# Mutating a nanobody against the molybdopterin synthase sulfur carrier subunit

The target is the sulfur carrier subunit of molybdopterin synthase from Gammaproteobacteria, a small protein that delivers sulfur during molybdenum cofactor synthesis.

Target sequence: MARIVFLAAQRRFTGGCHEMHATVRDFRGVVAAVRERFPEFPESELLGCSVAIDGEIVNRPWLEPIGADSELIFVARIGAG

The site spans helix, strands and loops. It combines hydrophobic residues, including Leu7, Ile57, Ile73 and Val75, with charged ones, including Arg11 and Glu56.

Starting nanobody sequence: QVQLQESGGGLVQPGGSLRLSCAASGSIILVYGPGWYRQTPGNQRELVATIRGSGSIKYADSLKGRFTISRENAENTVYLQMNSLKPEDTAIYYCKYDVIEEDIGDADYWGQGTQVTVSS

The predicted pose of the binder on its target:
Amino acid sequence: MARIVFLAAQRRFTGGCHEMHATVRDFRGVVAAVRERFPEFPESELLGCSVAIDGEIVNRPWLEPIGADSELIFVARIGAG
Amino acid sequence: QVQLQESGGGLVQPGGSLRLSCAASGSIILVYGPGWYRQTPGNQRELVATIRGSGSIKYADSLKGRFTISRENAENTVYLQMNSLKPEDTAIYYCKYDVIEEDIGDADYWGQGTQVTVSS
Repeated sequence: MARIVFLAAQRRFTGGCHEMHATVRDFRGVVAAVRERFPEFPESELLGCSVAIDGEIVNRPWLEPIGADSELIFVARIGAG
Repeated sequence: QVQLQESGGGLVQPGGSLRLSCAASGSIILVYGPGWYRQTPGNQRELVATIRGSGSIKYADSLKGRFTISRENAENTVYLQMNSLKPEDTAIYYCKYDVIEEDIGDADYWGQGTQVTVSS
């Protein structure tokens, strides 16, 4: 199962949970799995994050295949600065 | 709060070699883009070499074959081996780390810079 990691900025929406596991094939599946598990997590907040997939920040997570044991880290975007 | 410590710069003759190092310390979740840049007076910083999160390495085209970037996985340390140095390699060399931190998220850090001088 893929491992989905939440950092401090996201954990206000996961009730303090640091991670979850899900069977997913792509980023759309990841978003759907997170919102099913944590219905209070707004989709806009998830889509507003940067994402690291298997140790690499990706610009277009929608195009990235997700492996059976991939690790995804949702990362708060820092404003322009 | 990530801190970078650069070392290895100095004065060298043409054809000589130097090895730069840059150690990162602090609360780091992931290092995904360590690299080296250089700057000459009146110019913008230019890429020298970087290691991508995938592990693939990118060099500036003009430097390929003379400079080698490497990293020690256990120590958050990146190196730049510079061989066959030329006077045009004279610059301030900066290390840069792209990191993910728990509270800040995606952040980058620059070293203070180390002078490399190649003179006859």

Numbering is sequential along each chain and follows no antibody scheme. All structures and binding outcomes here are computed rather than measured. Each candidate is made from, and compared with, the parent sequence, meaning the best design so far.

## p.Ser54Asn

Against the target, p.Ser54Asn makes for an essentially unchanged binder in the predictions. Serine and asparagine at this CDR2 position both only graze target Glu56, so the exchange probably has little to disturb. The parent sequence stays.

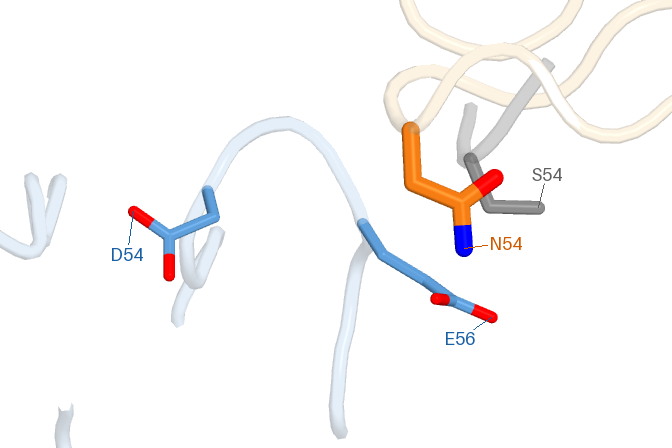
Binder p.Ser54Asn near target Asp54 and Glu56, with the old side chain gray, the new one orange and target residues blue. In every panel, a dashed line is a polar contact in that particular model; the text goes by what most predictions agree on, which may be fewer bonds.

## p.Tyr32Met/p.Glu101Thr

The predicted affinity of the p.Tyr32Met/p.Glu101Thr candidate decreases. In the parent sequence, Tyr32 of CDR1 rests against target Ile57, while Glu101 of CDR3 hardly reaches target Leu7. The candidate cannot be placed reliably on the target. Losing the aromatic ring is a plausible cause, but the two mutations are not separated.

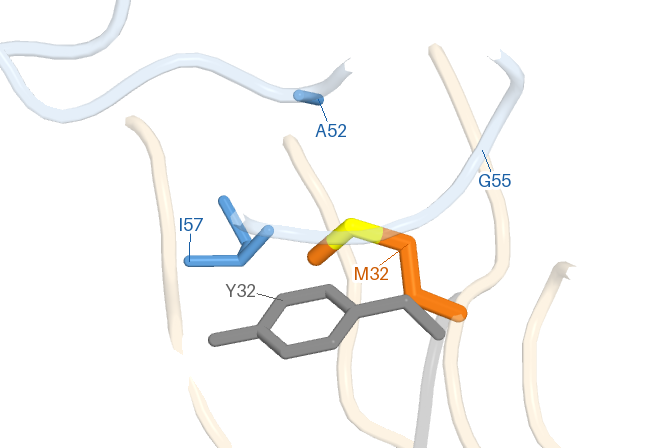
Binder p.Tyr32Met with target Ala52, Gly55 and Ile57.

## p.Arg52Phe

Swap in p.Arg52Phe and the nanobody ends up a weaker predicted binder. Arg52 of CDR2 forms a salt bridge with target Glu56. Phenylalanine has no charge to offer that carboxylate, which may be why no dependable binding arrangement emerges.

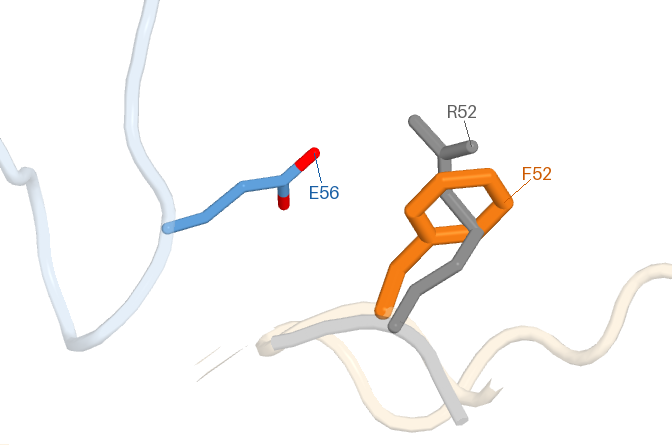
Binder p.Arg52Phe with target Glu56.

## p.Glu102Trp

With p.Glu102Trp, the nanobody is expected to bind less strongly. Glu102 of CDR3 lies against target Ala8, hydrogen-bonds to its backbone and forms a salt bridge with target Arg11. Bulky, neutral tryptophan presumably cannot replace these interactions, and the modelled complex becomes uncertain.

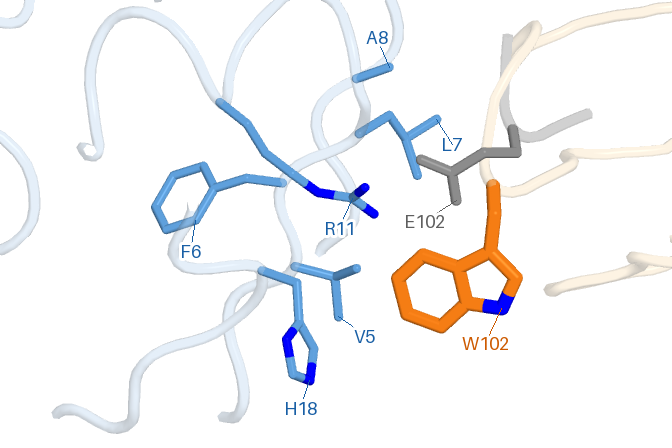
Binder p.Glu102Trp with target Phe6, Leu7, Ala8 and Arg11.

## p.Leu30His/p.Ile100Glu

The double mutation p.Leu30His/p.Ile100Glu weakens predicted binding. In the parent sequence, Leu30 of CDR1 sits against target Gly55, and Ile100 of CDR3 against target Ile57 and Val75. The candidate has no clear placement. Burying polar groups here is probably costly, although neither mutation can be blamed individually.

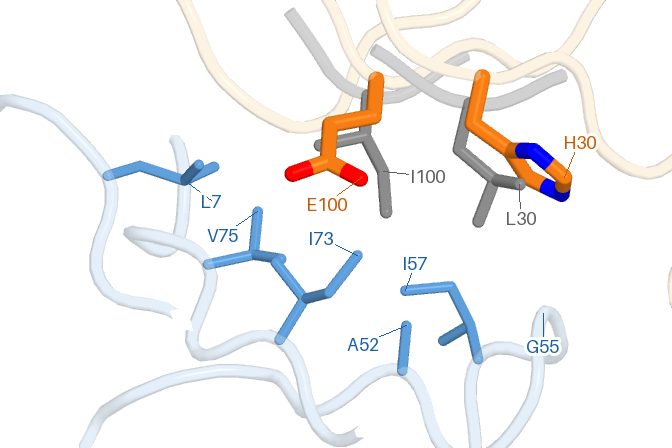
Binder p.Leu30His/p.Ile100Glu, laid onto the earlier design's pose, with target Gly55, Ile57, Ile73 and Val75.

## p.Tyr32Gln

The mutation p.Tyr32Gln makes for a worse predicted binder. It removes the ring that covers target Ile57, and the nanobody's position becomes doubtful. Together with the methionine candidate, this suggests that a broad aromatic face suits this spot better than a flexible chain.

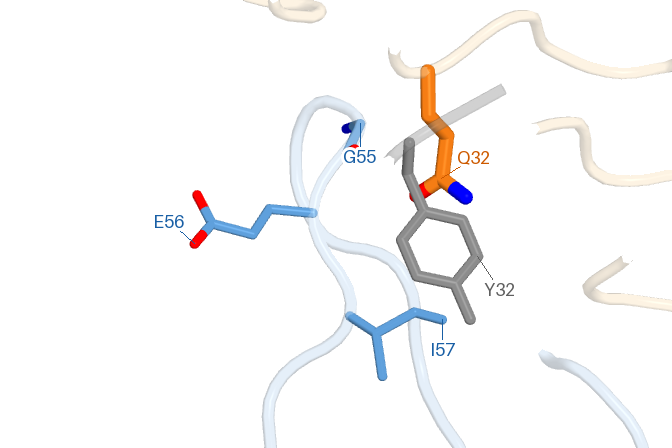
Binder p.Tyr32Gln with target Gly55, Glu56 and Ile57.

## p.Ile100Leu

Computed affinity falls with p.Ile100Leu. Binder Ile100 fits against target Ile57 and Val75, whereas leucine yields no trustworthy complex. These isomers differ in where they branch, so shape appears to matter as well as hydrophobicity.

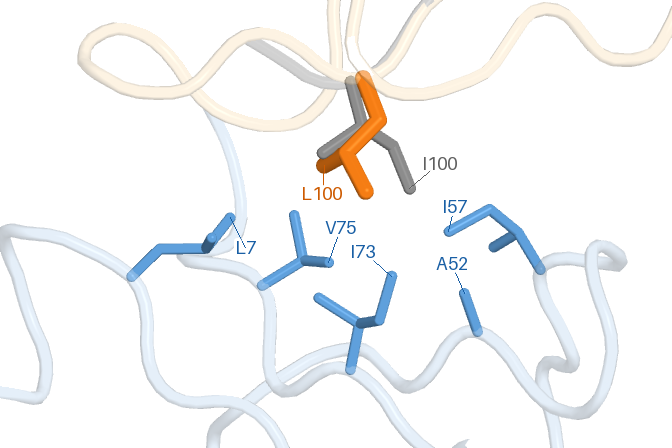
Binder p.Ile100Leu with target Leu7, Ile57, Ile73 and Val75.

## p.Glu102Asp

Swap in p.Glu102Asp and the nanobody ends up a far stronger predicted binder. Binder Asp102 keeps the salt bridge with target Arg11, and its contact with target Ala8 becomes a hydrogen bond between the two backbones. Elsewhere, binder Leu30 gains packing against target Ile73.

Aspartate is one methylene shorter than glutamate, which may draw CDR3 closer while preserving the charge pair. This candidate replaces the starting design as the parent sequence.

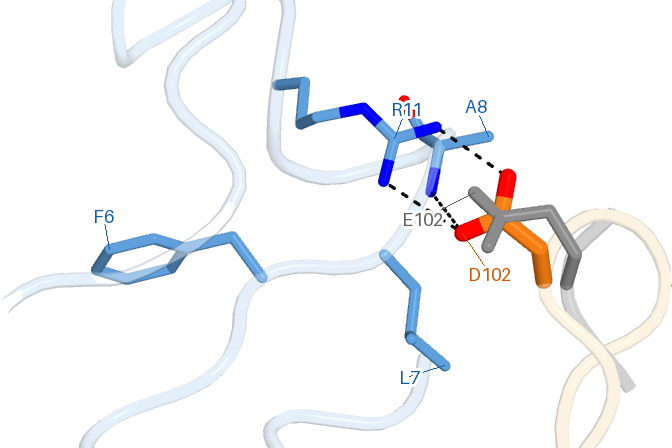
Binder p.Glu102Asp with target Phe6, Leu7, Ala8 and Arg11.

## p.Ser54Asn in the Asp102 background

If this parent sequence receives p.Ser54Asn, it is expected to bind about as strongly. Binder Ser54 now hydrogen-bonds with target Glu56, whereas asparagine simply rests against it. The lost hydrogen bonding apparently matters little or is offset by packing. Serine is retained.

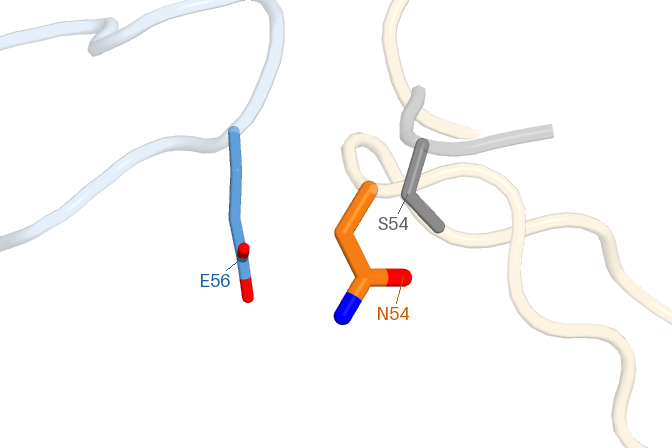
Binder p.Ser54Asn with target Glu56.

## p.Gly53Gln/p.Asp102Asn

The pair p.Gly53Gln/p.Asp102Asn greatly weakens predicted binding. In the parent sequence, Gly53 of CDR2 skims target Gly55 and Glu56, while Asp102 holds target Ala8 and Arg11. No convincing complex remains. Asparagine forfeits the charge and glutamine may crowd CDR2, so either could be responsible.

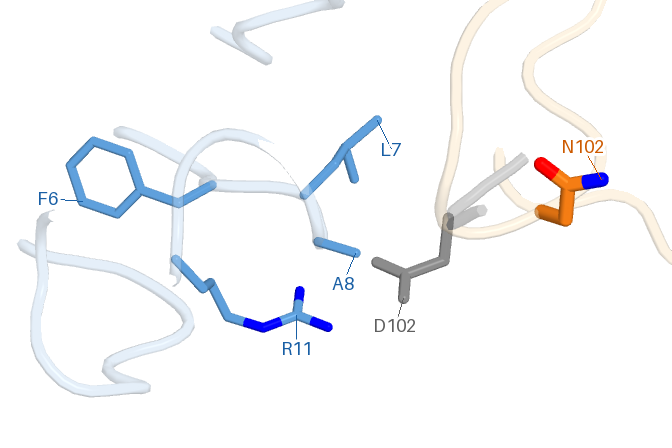
Binder p.Asp102Asn with target Phe6, Leu7, Ala8 and Arg11.

## p.Asp102Tyr

Against the target, p.Asp102Tyr makes for a far worse predicted binder. Aspartate's links to target Ala8 and Arg11 give way to an unresolved interface. Like tryptophan, tyrosine probably fails because it is large and uncharged.

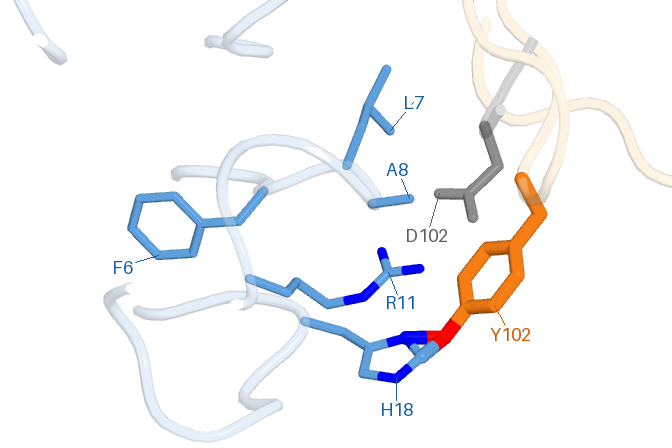
Binder p.Asp102Tyr with target Leu7, Ala8, Arg11 and His18.

## p.Pro34Ser

The modelled affinity of the p.Pro34Ser candidate increases. Neither residue at this CDR1 position makes a persistent target contact, so contacts do not explain the gain. Releasing proline's backbone constraint might help neighbouring binder residues settle. The candidate becomes the parent sequence.

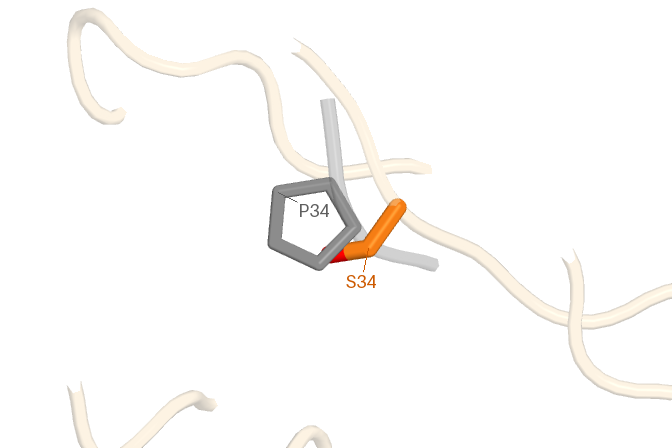
Binder p.Pro34Ser, with no target residue close enough to be drawn.

## p.Ile100Phe/p.Ile104Phe

Introduce p.Ile100Phe/p.Ile104Phe and predicted binding ends up far weaker. In the parent sequence's CDR3, Ile100 meets target Ile57 and Val75, while Ile104 only brushes target Ile78. The candidate finds no reliable orientation. A poor fit at binder position 100 would agree with the leucine result, but the other ring may contribute.

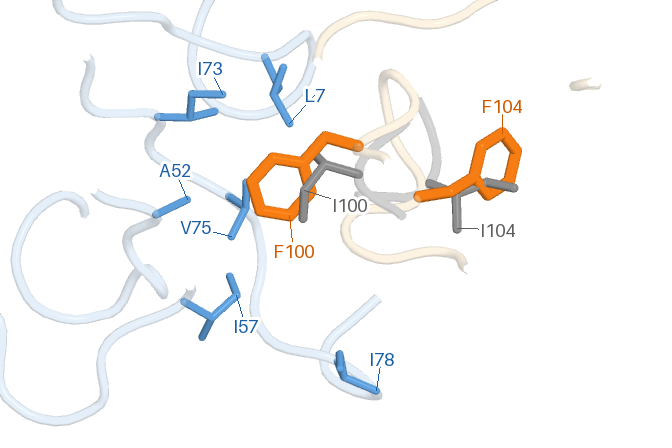
Binder p.Ile100Phe/p.Ile104Phe with target Ile57, Ile73, Val75 and Ile78.

## p.Asp102Glu

With the reversion p.Asp102Glu, the nanobody is expected to bind less strongly. Glutamate still pairs with target Arg11 and hydrogen-bonds to the backbone of target Ala8, but the bond between the two backbones disappears. Charge thus seems to sustain the arrangement, while the shorter side chain refines it.

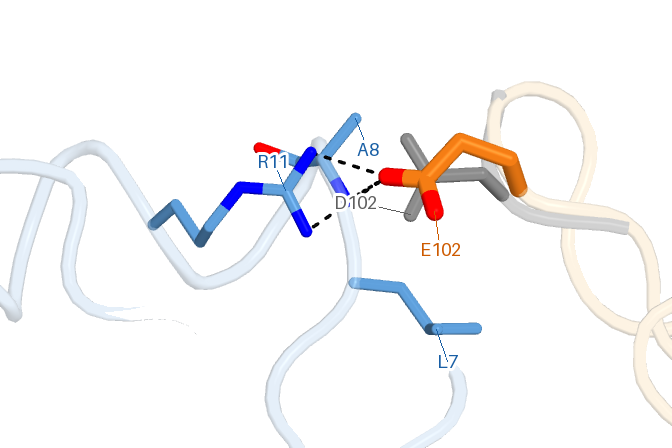
Binder p.Asp102Glu with target Leu7, Ala8 and Arg11.

## p.Asp102Thr

The CDR3 mutation p.Asp102Thr sharply weakens computed binding. Threonine cannot reproduce aspartate's salt bridge with target Arg11, and the complex is no longer well defined. Being small and polar appears insufficient without the negative charge.

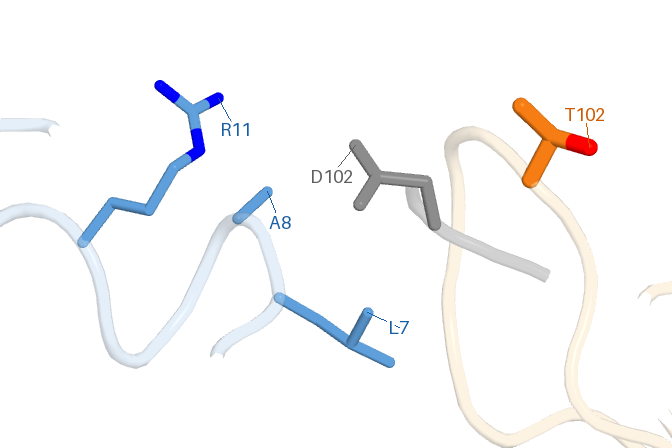
Binder p.Asp102Thr with target Leu7, Ala8 and Arg11.

## p.Glu101Asp

The mutation p.Glu101Asp makes for a worse predicted binder. Either acid scarcely meets target Leu7, and binder Ile100 actually gains packing against target Leu7 and Ile73. The contacts do not account for the decline, a reminder that added contacts need not improve a design.

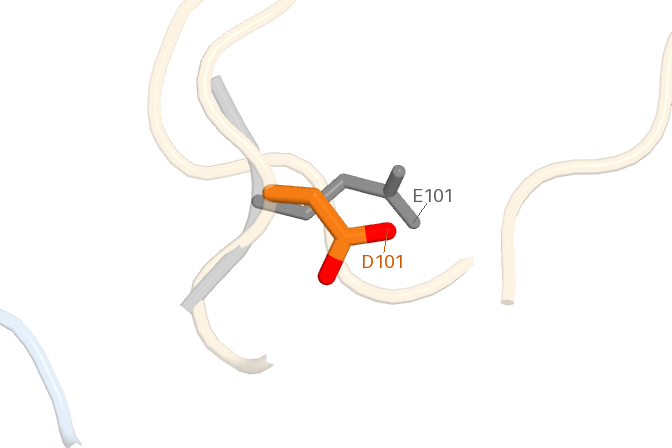
Binder p.Glu101Asp, with no target residue near enough to be drawn.

## p.Ser54Arg/p.Glu101Thr

Predicted affinity rises with p.Ser54Arg/p.Glu101Thr. Binder Ser54 engages only target Glu56. Arginine keeps the packing and backbone hydrogen bond there, adds a hydrogen bond to the backbone of target Ile53, and forms salt bridges with target Glu56 and Glu64. Binder Thr101, like the glutamate it replaces, merely grazes target Leu7, and binder Ile29 loses its packing on that residue.

A long, positive side chain reaching an acidic patch is the likelier explanation, but neither mutation is tested alone. Both enter the parent sequence.

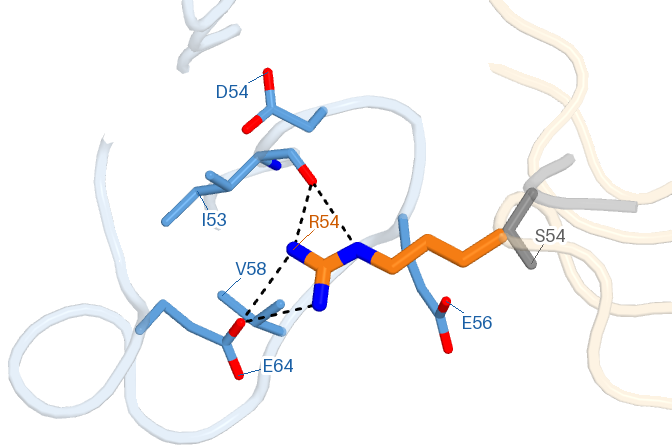
Binder p.Ser54Arg with target Ile53, Asp54, Glu56, Val58 and Glu64.

## p.Arg52Tyr/p.Ala107Gly

Swap in p.Arg52Tyr/p.Ala107Gly and the nanobody ends up a much weaker predicted binder. Binder Arg52 lies against target Glu56 and pairs with its charge, whereas tyrosine makes no lasting contact. Binder Arg54 also loses its salt bridge with target Glu64. Position 107 of CDR3 has no consistent contact either way. The earlier phenylalanine result points to the lost arginine, although glycine could also loosen CDR3.

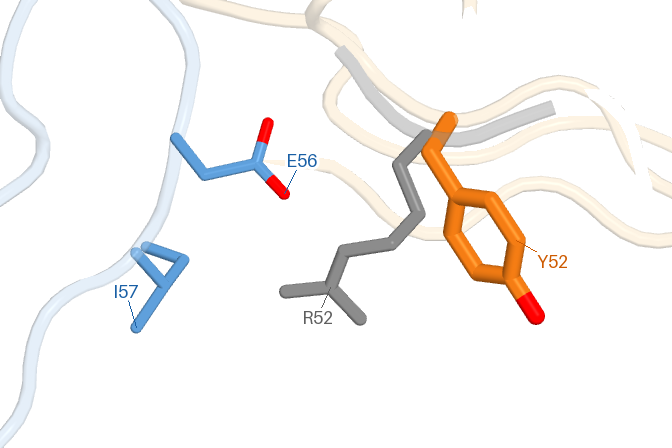
Binder p.Arg52Tyr with target Glu56 and Ile57.

## p.Asp106Tyr

With p.Asp106Tyr, the nanobody is expected to bind about as strongly as the parent sequence. Asp106 of CDR3 leans on target Ile57. Tyrosine extends that packing to target Ser50, Val75 and Ile78 and hydrogen-bonds to Ser50, while binder Ile29 regains target Leu7. However, binder Asp102 loses a hydrogen bond to the backbone of target Ala8. The gains and loss may cancel, and the mutation is not kept.

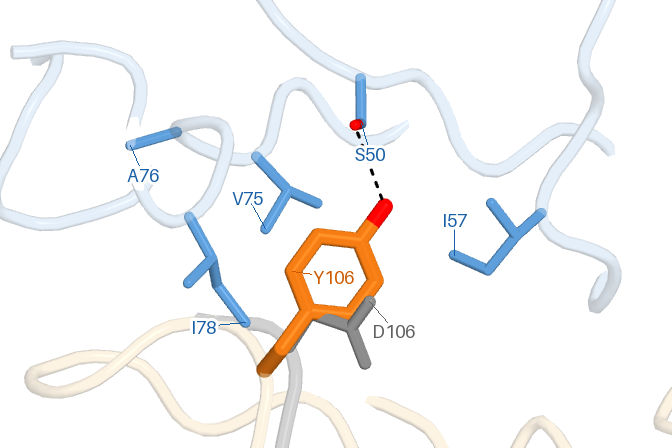
Binder p.Asp106Tyr with target Ser50, Ile57, Val75 and Ile78.

## The resulting design: p.Pro34Ser/p.Ser54Arg/p.Glu101Thr/p.Glu102Asp

The best design carries these four mutations. It is predicted to bind far better than the starting nanobody, with moderate confidence in its modelled interface.

Final sequence: QVQLQESGGGLVQPGGSLRLSCAASGSIILVYGSGWYRQTPGNQRELVATIRGRGSIKYADSLKGRFTISRENAENTVYLQMNSLKPEDTAIYYCKYDVITDDIGDADYWGQGTQVTVSS

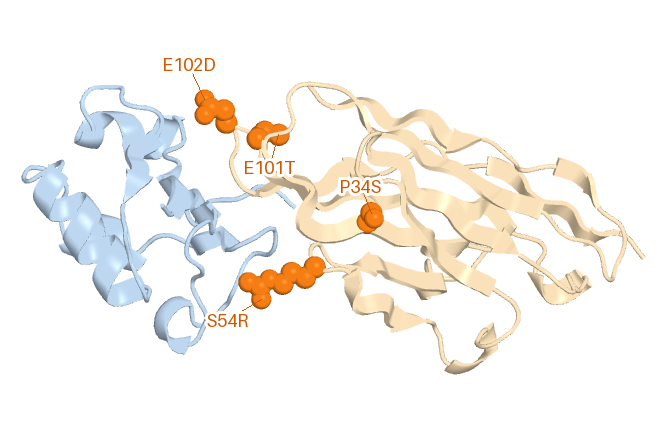
The whole final complex, with the target pale blue, the binder pale orange and side chains that differ from the start as orange spheres.

## What this target wants from a binder

The predictions favor hydrophobic packing supported by two charged anchors. One anchor is a short acid, binder Asp102, engaging target Arg11 and the backbone of target Ala8. The other is positive charge in CDR2: Arg52 pairs with target Glu56, and Arg54, favored in combination with binder Thr101, reaches target Glu56 and Glu64.

For packing, the predictions favor binder Ile100 against target Ile57 and Val75, and aromatic binder Tyr32 against target Ile57. Binder Leu30 adds aliphatic contact with target Gly55 and Ile73. Serine is preferred to proline at binder position 34, while position 106 accepts either aspartate or tyrosine.

In the binder, they disfavor neutral or longer side chains at 102, aromatic replacements for Arg52, removal of the Tyr32 ring, aspartate at 101, and even a conservative change of shape at 100.